# Fitting a Minibinder to a DNA Repair Protein

The surface we are looking at is an exposed strand, a neighbouring helix and the loops around them. It belongs to methylated-DNA--[protein]-cysteine S-methyltransferase from Pseudomonadota, and a 90-residue minibinder was modelled across it. Every structure and outcome here was computed, and none was checked at the bench.

Here is the target: MNHALEIITILGPIVIKSDGYAITSLNFGQIRSKTPQKTLPVLNEASKQLYSYFKNISFKFTVPINPSGTDFQLNVWNYLSNIPYGETKTYGAIANILNTSPRAIGAACSRNPILIVIPCHRVLGSNGNLGGFSGGSGINTKICLLKHENANQNLYLKQKS

And here is the starting binder: MRFTLEEFYENEDEIADVIREYVRKKHPDKELTRIEAVPLPEEGPDAFWIEIFGREKGSDEEEDLGLVIIFDPDMSFEGFLEFVEEQARR

This is the structural model for those sequences.
């Protein structure tokens, strides 16, 4: 049984889940559990770090995470976690580094269980494409996160024209 | 013009009304019991979030229903009310 916390934000409602020690999930939606919820220190810490992420002009998440996935997915998500705030990479560049295909990187990104904290929004397509985003309002949420970080603003604007 | 702790305490009933509507729409098995402003001084001098409490309809046991976090440093009180109302409609 996991513990969860629902947070109402300007991006929509978010549910953060924990295994008791680390964050296991951050996705858009509402808690459906019938079990009464009490906050946990790690959920409270994740909420404070989200606050800091959106309030500040730079931020690095330090809350412990424990995403579930295949060895390949875990490798991709670990790489994504090292893309700095305000920077982006392409699916192709990551694919080259991890010796795989851009399509495989995209599939792993779409399965990211801990949105924002594992920054799949920092991964873009080539040739003016933003790529996809599997949470919230889809590509609009990705655009909001990138604008917040002031990430590749000139490239992003040129790619849209 | 940022929504402040003083405005929270001066307008608790109105804030509770918009949050109650969110709870009614998104958690129809629950009802709001109270809200609480929680200062976050380590995040800034005017930083706070709102903790939401409620109960299962027919129960007398209060539980945590979640948080409302105001990320926008410039959100006004009126903007906050609109923000919560919009989340309820989604």
């Amino acid at each position: 049984m996991n513990h969860a916390l629902e947070i109402i934000t300007i991006l929509g409602p978010i549910v953060i889940k924990s295994d008791g020690y680390a964050i296991t999930s951050l996705n858009f939606g509402q808690i459906r559990s019938k079990t009464p919820q009490k906050t946990l220190p790690v959920l409270n810490e994740a909420s404070k770090q989200l606050y800091s992420y959106f309030k500040n002009i730079s931020f690095k998440f330090t809350v412990p995470i424990n995403p579930s996935g295949t060895d390949f997915q875990l490798n991709v998500w670990n790489y994504l976690s090292n893309i700095p705030y305000g920077e982006t990479k392409t699916y192709g560049a990551i694919a080259n580094i991890l010796n795989t295909s851009p399509r495989a990187i995209g599939a792993a990104c779409s399965r990211n269980p801990i949105l924002i904290v594992i920054p799949c929004h920092r991964v873009l397509g080539s040739n003016g494409n933003l790529g996809g985003f599997s949470g919230g309002s889809g590509i609009n949420t990705k655009i909001c996160l990138l604008k917040h970080e002031n990430a590749n603003q000139n490239l992003y604007l040129k790619q849209k024209s | 013009m940022r929504f402040t702790l003083e405005e929270f305490y001066e307008n608790e009933d109105e804030i509770a009304d918009v949050i109650r509507e969110y709870v009614r729409k998104k958690h129809p098995d629950k009802e709001l019991t109270r809200i609480e402003a929680v200062p976050l001084p380590e995040e800034g001098p005017d930083a706070f979030w709102i903790e939401i409490f409620g109960r299962e309809k027919g129960s007398d046991e209060e539980e945590d229903l979640g948080l409302v976090i105001i990320f926008d440093p410039d959100m006004s009180f009126e903007g906050f009310l609109e923000f919560v109302e919009e989340q309820a409609r989604r």

The binder's third strand paired with the target's backbone at E6 and I8, while binder loops gathered around the target's Y51. Each variant was compared with the reference, meaning the best design so far.

## 1. L67→W

Note first L67→W, which greatly weakened predicted affinity. In the third strand, leucine had rested against target L5 and I7, its backbone hydrogen-bonded to target E6 and I8. With tryptophan, no reliable binding arrangement emerged. Perhaps the large ring crowded the paired strands.

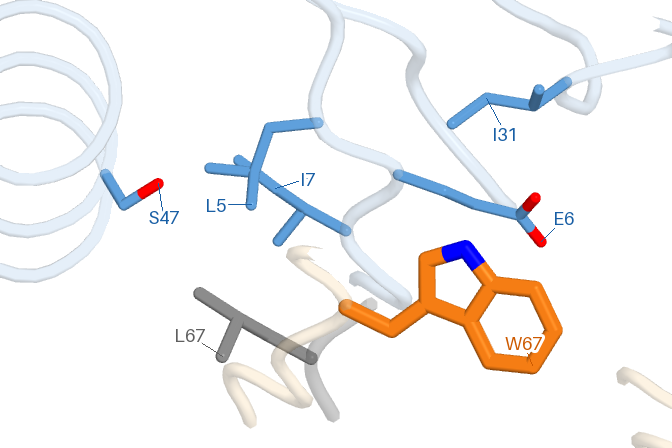
Binder L67→W near target L5, E6, I7 and S47, with the old side chain gray, the new one orange and target residues blue. Here and below, any dashes link polar atoms that lie close in one sampled model; the description keeps to bonds found in a majority of the models.

## 2. L40→Q, E42→M and F83→L

The predicted effect of L40→Q, E42→M and F83→L on binding was strongly negative. Binder loop residues L40 and E42 had touched target Y51 and grazed target K48, respectively, while F83, in the second helix, covered target I8, T9 and I10. The variant could not be placed with confidence, and no single substitution could be blamed.

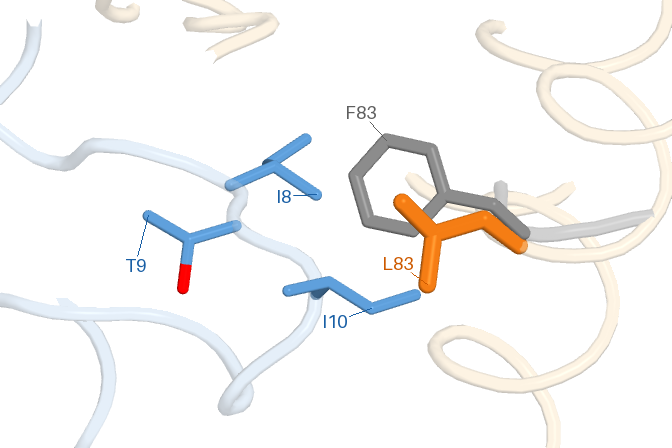
Binder F83→L, overlaid on the reference pose, beside target I8, T9 and I10.

## 3. H27→S

In our computational screen, H27→S was predicted to weaken binding sharply. This loop histidine had hydrogen-bonded to target E6 and leaned on target Q30. Serine, probably too short to reach, made no lasting contact. The strand pairing also shifted: binder L67 lost its backbone bonds, and binder G66 bonded to target E6 instead.

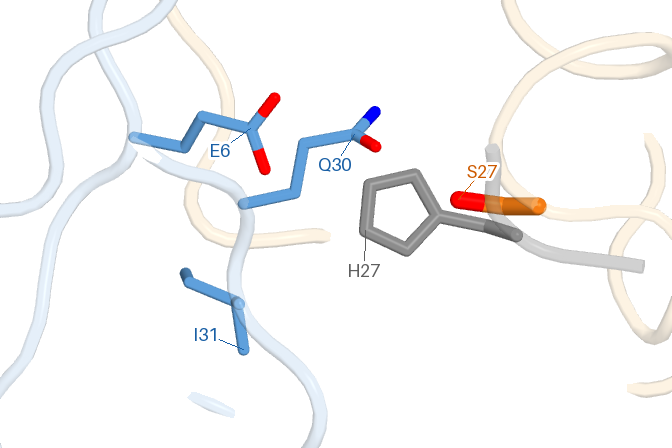
Binder H27→S with target E6, Q30 and I31.

## 4. Y22→W, D64→E and L67→Y

Carrying Y22→W, D64→E and L67→Y, the design was expected to bind far more weakly than the reference. Y22, in the first helix, had hydrogen-bonded to target E6 and touched target I8, while third-strand D64 skimmed target Q37 to T39. No dependable pose remained. An aromatic ring at binder position 67 was again a suspect, though not isolated here.

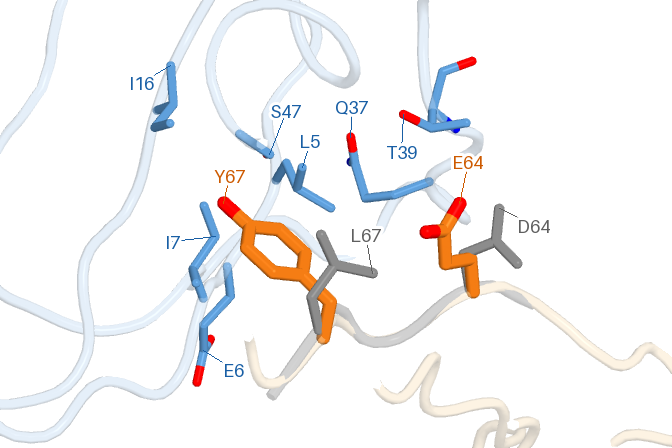
Binder L67→Y and D64→E, overlaid on the reference pose, near target L5, I7, Q37 and T39.

## 5. L40→F, L67→M and F71→R

The variant with L40→F, L67→M and F71→R was modelled as binding much worse, and its position on the target became uncertain. Binder loop residue F71 had nestled among target T9, L50, Y51 and F54. A charge may have suited that largely hydrophobic patch poorly, but either leucine replacement could have contributed.

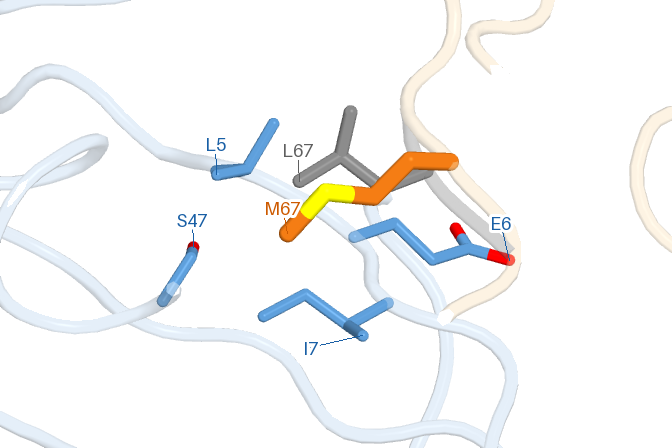
Binder L67→M, overlaid on the reference pose, near target L5, E6, I7 and S47.

## 6. F71→L

With F71→L, the binder was predicted to bind about as before. Leucine only brushed target Y51, giving up the ring's broader packing, and the backbone bond to target E6 moved from binder L67 to G66. The contacts did not explain why this cost so little. The reference kept phenylalanine.

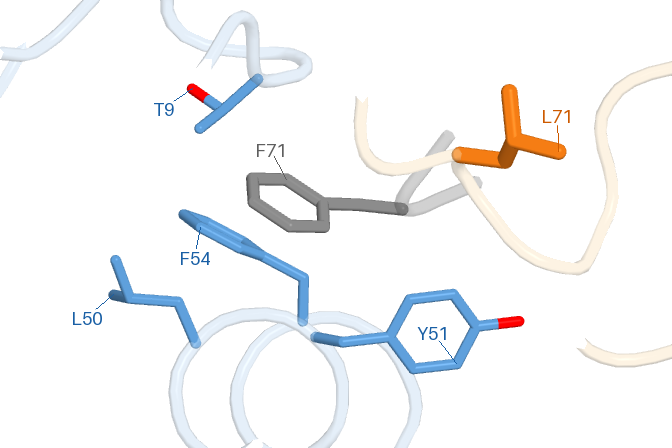
Binder F71→L with target T9, L50, Y51 and F54.

## 7. L40→F

Note next L40→F on its own, which lowered predicted affinity. Both side chains lay against target Y51 from the same loop, so the contacts offered no clear cause. The larger, stiffer ring may simply have fitted less comfortably.

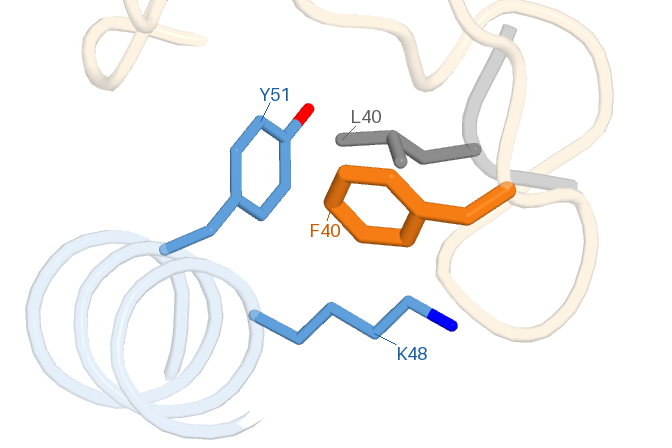
Binder L40→F beside target K48 and Y51.

## 8. Q87→M

The computed effect of Q87→M on binding was roughly neutral. In the second helix, methionine kept glutamine's contact with target I8 and also reached target G12. That extra packing apparently counted for little, and the starting design remained the reference.

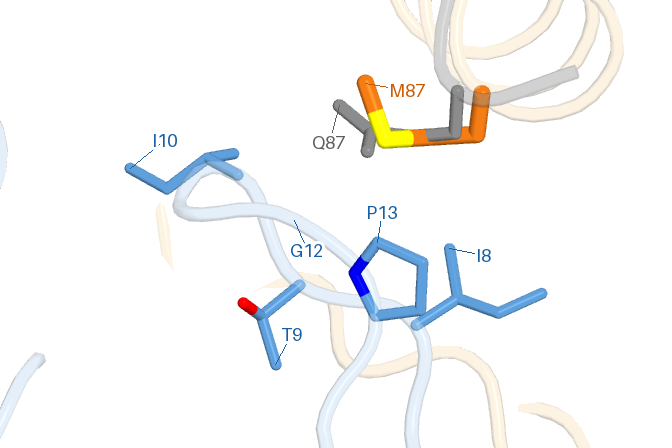
Binder Q87→M near target I8, G12 and P13.

## 9. L67→Q

In the screen, L67→Q was predicted to strengthen binding. Glutamine preserved the backbone pairing and the contact with target L5, let go of target I7, and hydrogen-bonded to N44 and S47 on the target's helix. A slender side chain with a polar tip seemed to suit this space, offering bonds that leucine could not, without tryptophan's bulk. This variant became the reference.

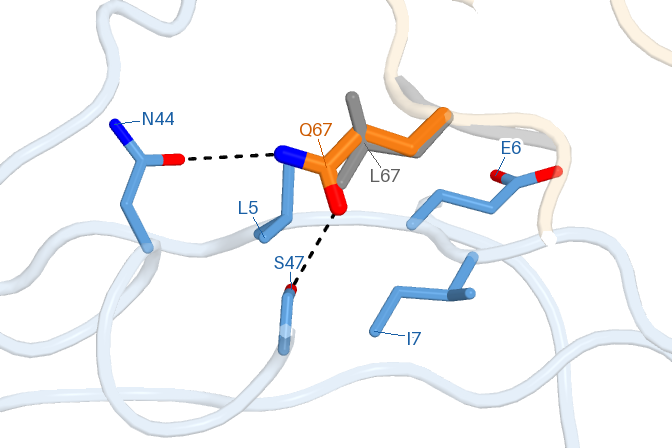
Binder L67→Q among target L5, E6, I7, N44 and S47.

## 10. V68→L

Carrying V68→L, the design was expected to be a weaker binder than the new reference. Either third-strand residue touched target I8, and binder E43 even gained a hydrogen bond to target N56, so the contacts left the decline unexplained. One possibility was valine's greater preference for strands. Valine stayed.

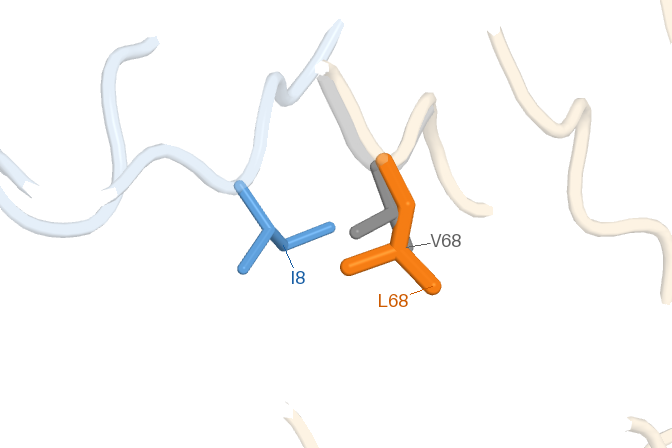
Binder V68→L against target I8.

## 11. E63→Y, F83→M and Q87→N

The variant with E63→Y, F83→M and Q87→N was computed to bind better. In the third strand, Y63 still met target P36 but lacked glutamate's hydrogen bond to the backbone of target Q37. In the second helix, M83 held target T9 and I10 while releasing I8. Nearby, binder N87 kept target I8, added G12 and P13, and hydrogen-bonded to the backbone of target T9.

The shorter amide may have fitted that target loop well, but the credit could not be divided. All three substitutions were carried forward.

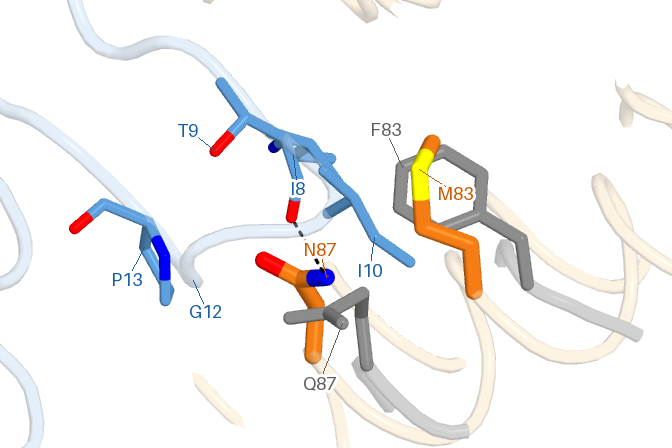
Binder Q87→N and F83→M along target I8, T9, I10, G12 and P13.

## 12. W49→I

With W49→I in place, predicted binding stayed much as before. From the second strand, tryptophan had lain across target S47 and K48, whereas isoleucine scarcely reached target K48 and Y51. The large ring therefore seemed dispensable, although the reference retained it.

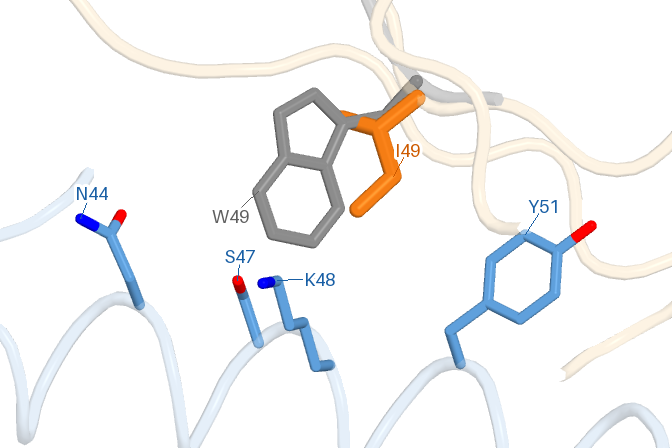
Binder W49→I facing target N44, S47, K48 and Y51.

## 13. D64→R

Note now D64→R, which improved predicted affinity. Aspartate had hydrogen-bonded to target T39 from the third strand. Arginine instead lay against target L5 and T39 and bonded to target N44, which lost its bond to binder Q67. Its length plausibly allowed packing along the stem and hydrogen bonding at the tip. The reference now included R64.

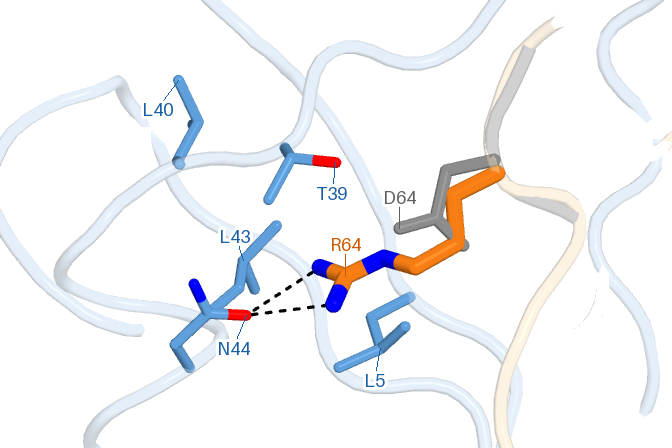
Binder D64→R with target L5, T39, L40, L43 and N44.

## 14. K26→H

The modelled effect of K26→H on binding was about neutral. In the first helix, histidine leaned on target Q30 just as lysine had. Small shifts elsewhere, including binder Y22 and R90 reaching target P13, brought no clear benefit, and lysine stayed.

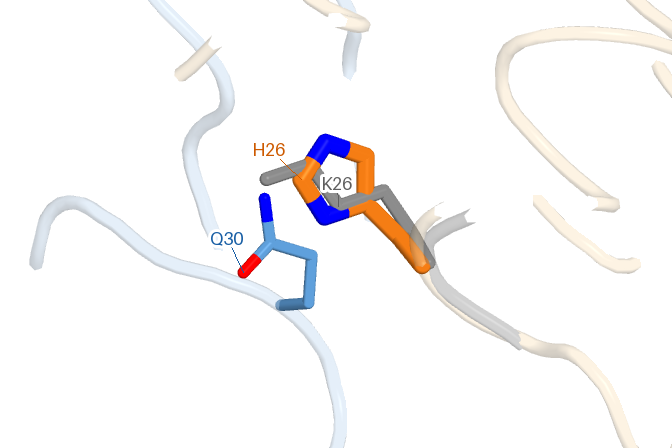
Binder K26→H beside target Q30.

## 15. Y22→R, K30→Q and G66→N

In our screen, Y22→R, K30→Q and G66→N together were predicted to weaken binding severely. Binder R22 formed a salt bridge with target E6 and still touched target I8. Binder position 30, in the first strand, lost a faint contact with target S33, while third-strand N66 paired with the backbone of target E6 and met target Q37.

Meanwhile, binder H27 stopped packing against target E6 and Q30, and binder D29 lost its salt bridge to target K34. Those losses may have outweighed the new bonds. None of the substitutions was kept.

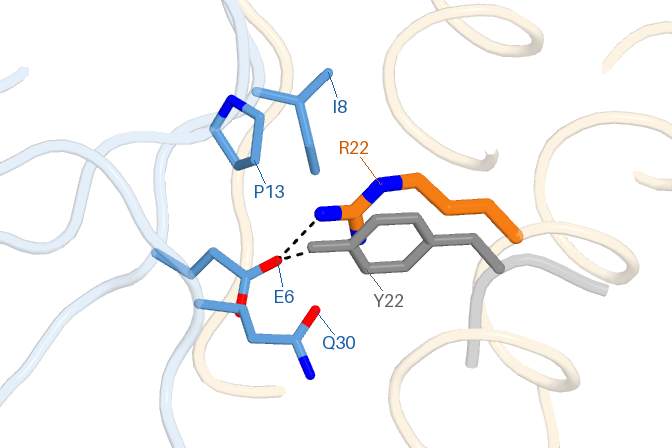
Binder Y22→R near target E6, I8, P13 and Q30.

## 16. F48→H

Carrying F48→H, the design was expected to bind much like the reference. This second-strand phenylalanine had only grazed target Y51, and histidine made no persistent contact. The position probably mattered little to the interface, and the reference stood.

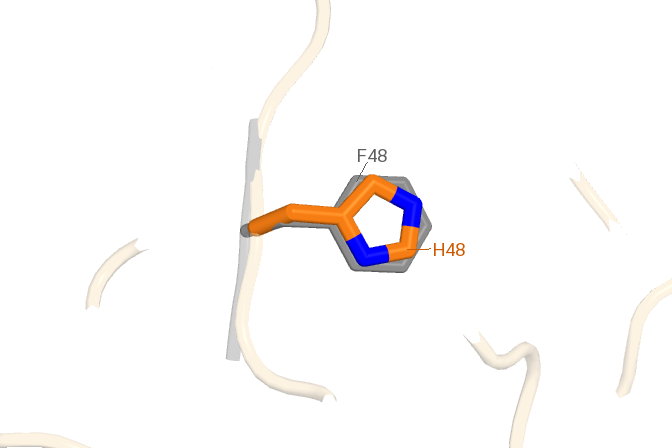
Binder F48→H, with no target residue near enough to be drawn.

## The final design and its target

The best design overall carried E63→Y, D64→R, L67→Q, F83→M and Q87→N. It was predicted to bind far better than the start, with a confidently modelled interface.

Here is its sequence: MRFTLEEFYENEDEIADVIREYVRKKHPDKELTRIEAVPLPEEGPDAFWIEIFGREKGSDEEYRLGQVIIFDPDMSFEGFLEMVEENARR

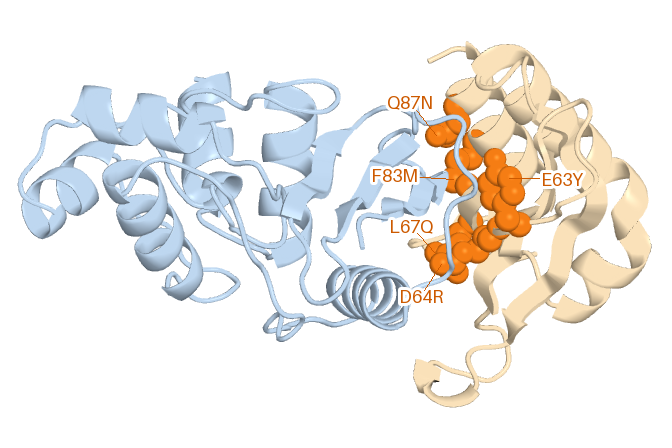
The final complex, with the target pale blue, the binder pale orange and side chains that differ from the start as orange spheres.

So what did this target want? The predictions favored a binder strand paired with target E6 and I8 through positions 67 and 69, with valine between them. They preferred flexible, polar-tipped side chains at binder positions 64 and 67, where arginine and glutamine passed target L5 to reach N44 and S47. Binder Y63, M83 and N87 were favored as a set against the target's loops.

Around that strand, binder Y22 and H27 offered hydrogen-bonding rings to target E6, while hydrophobic L40, A47, I69 and F71 surrounded target Y51. Smaller hydrophobic residues were tolerated at binder positions 49 and 71. The predictions argued against tryptophan at 67, phenylalanine at 40, leucine at 68 and serine at 27. On this surface, they favored polar reach from a well-paired strand over added hydrophobic bulk.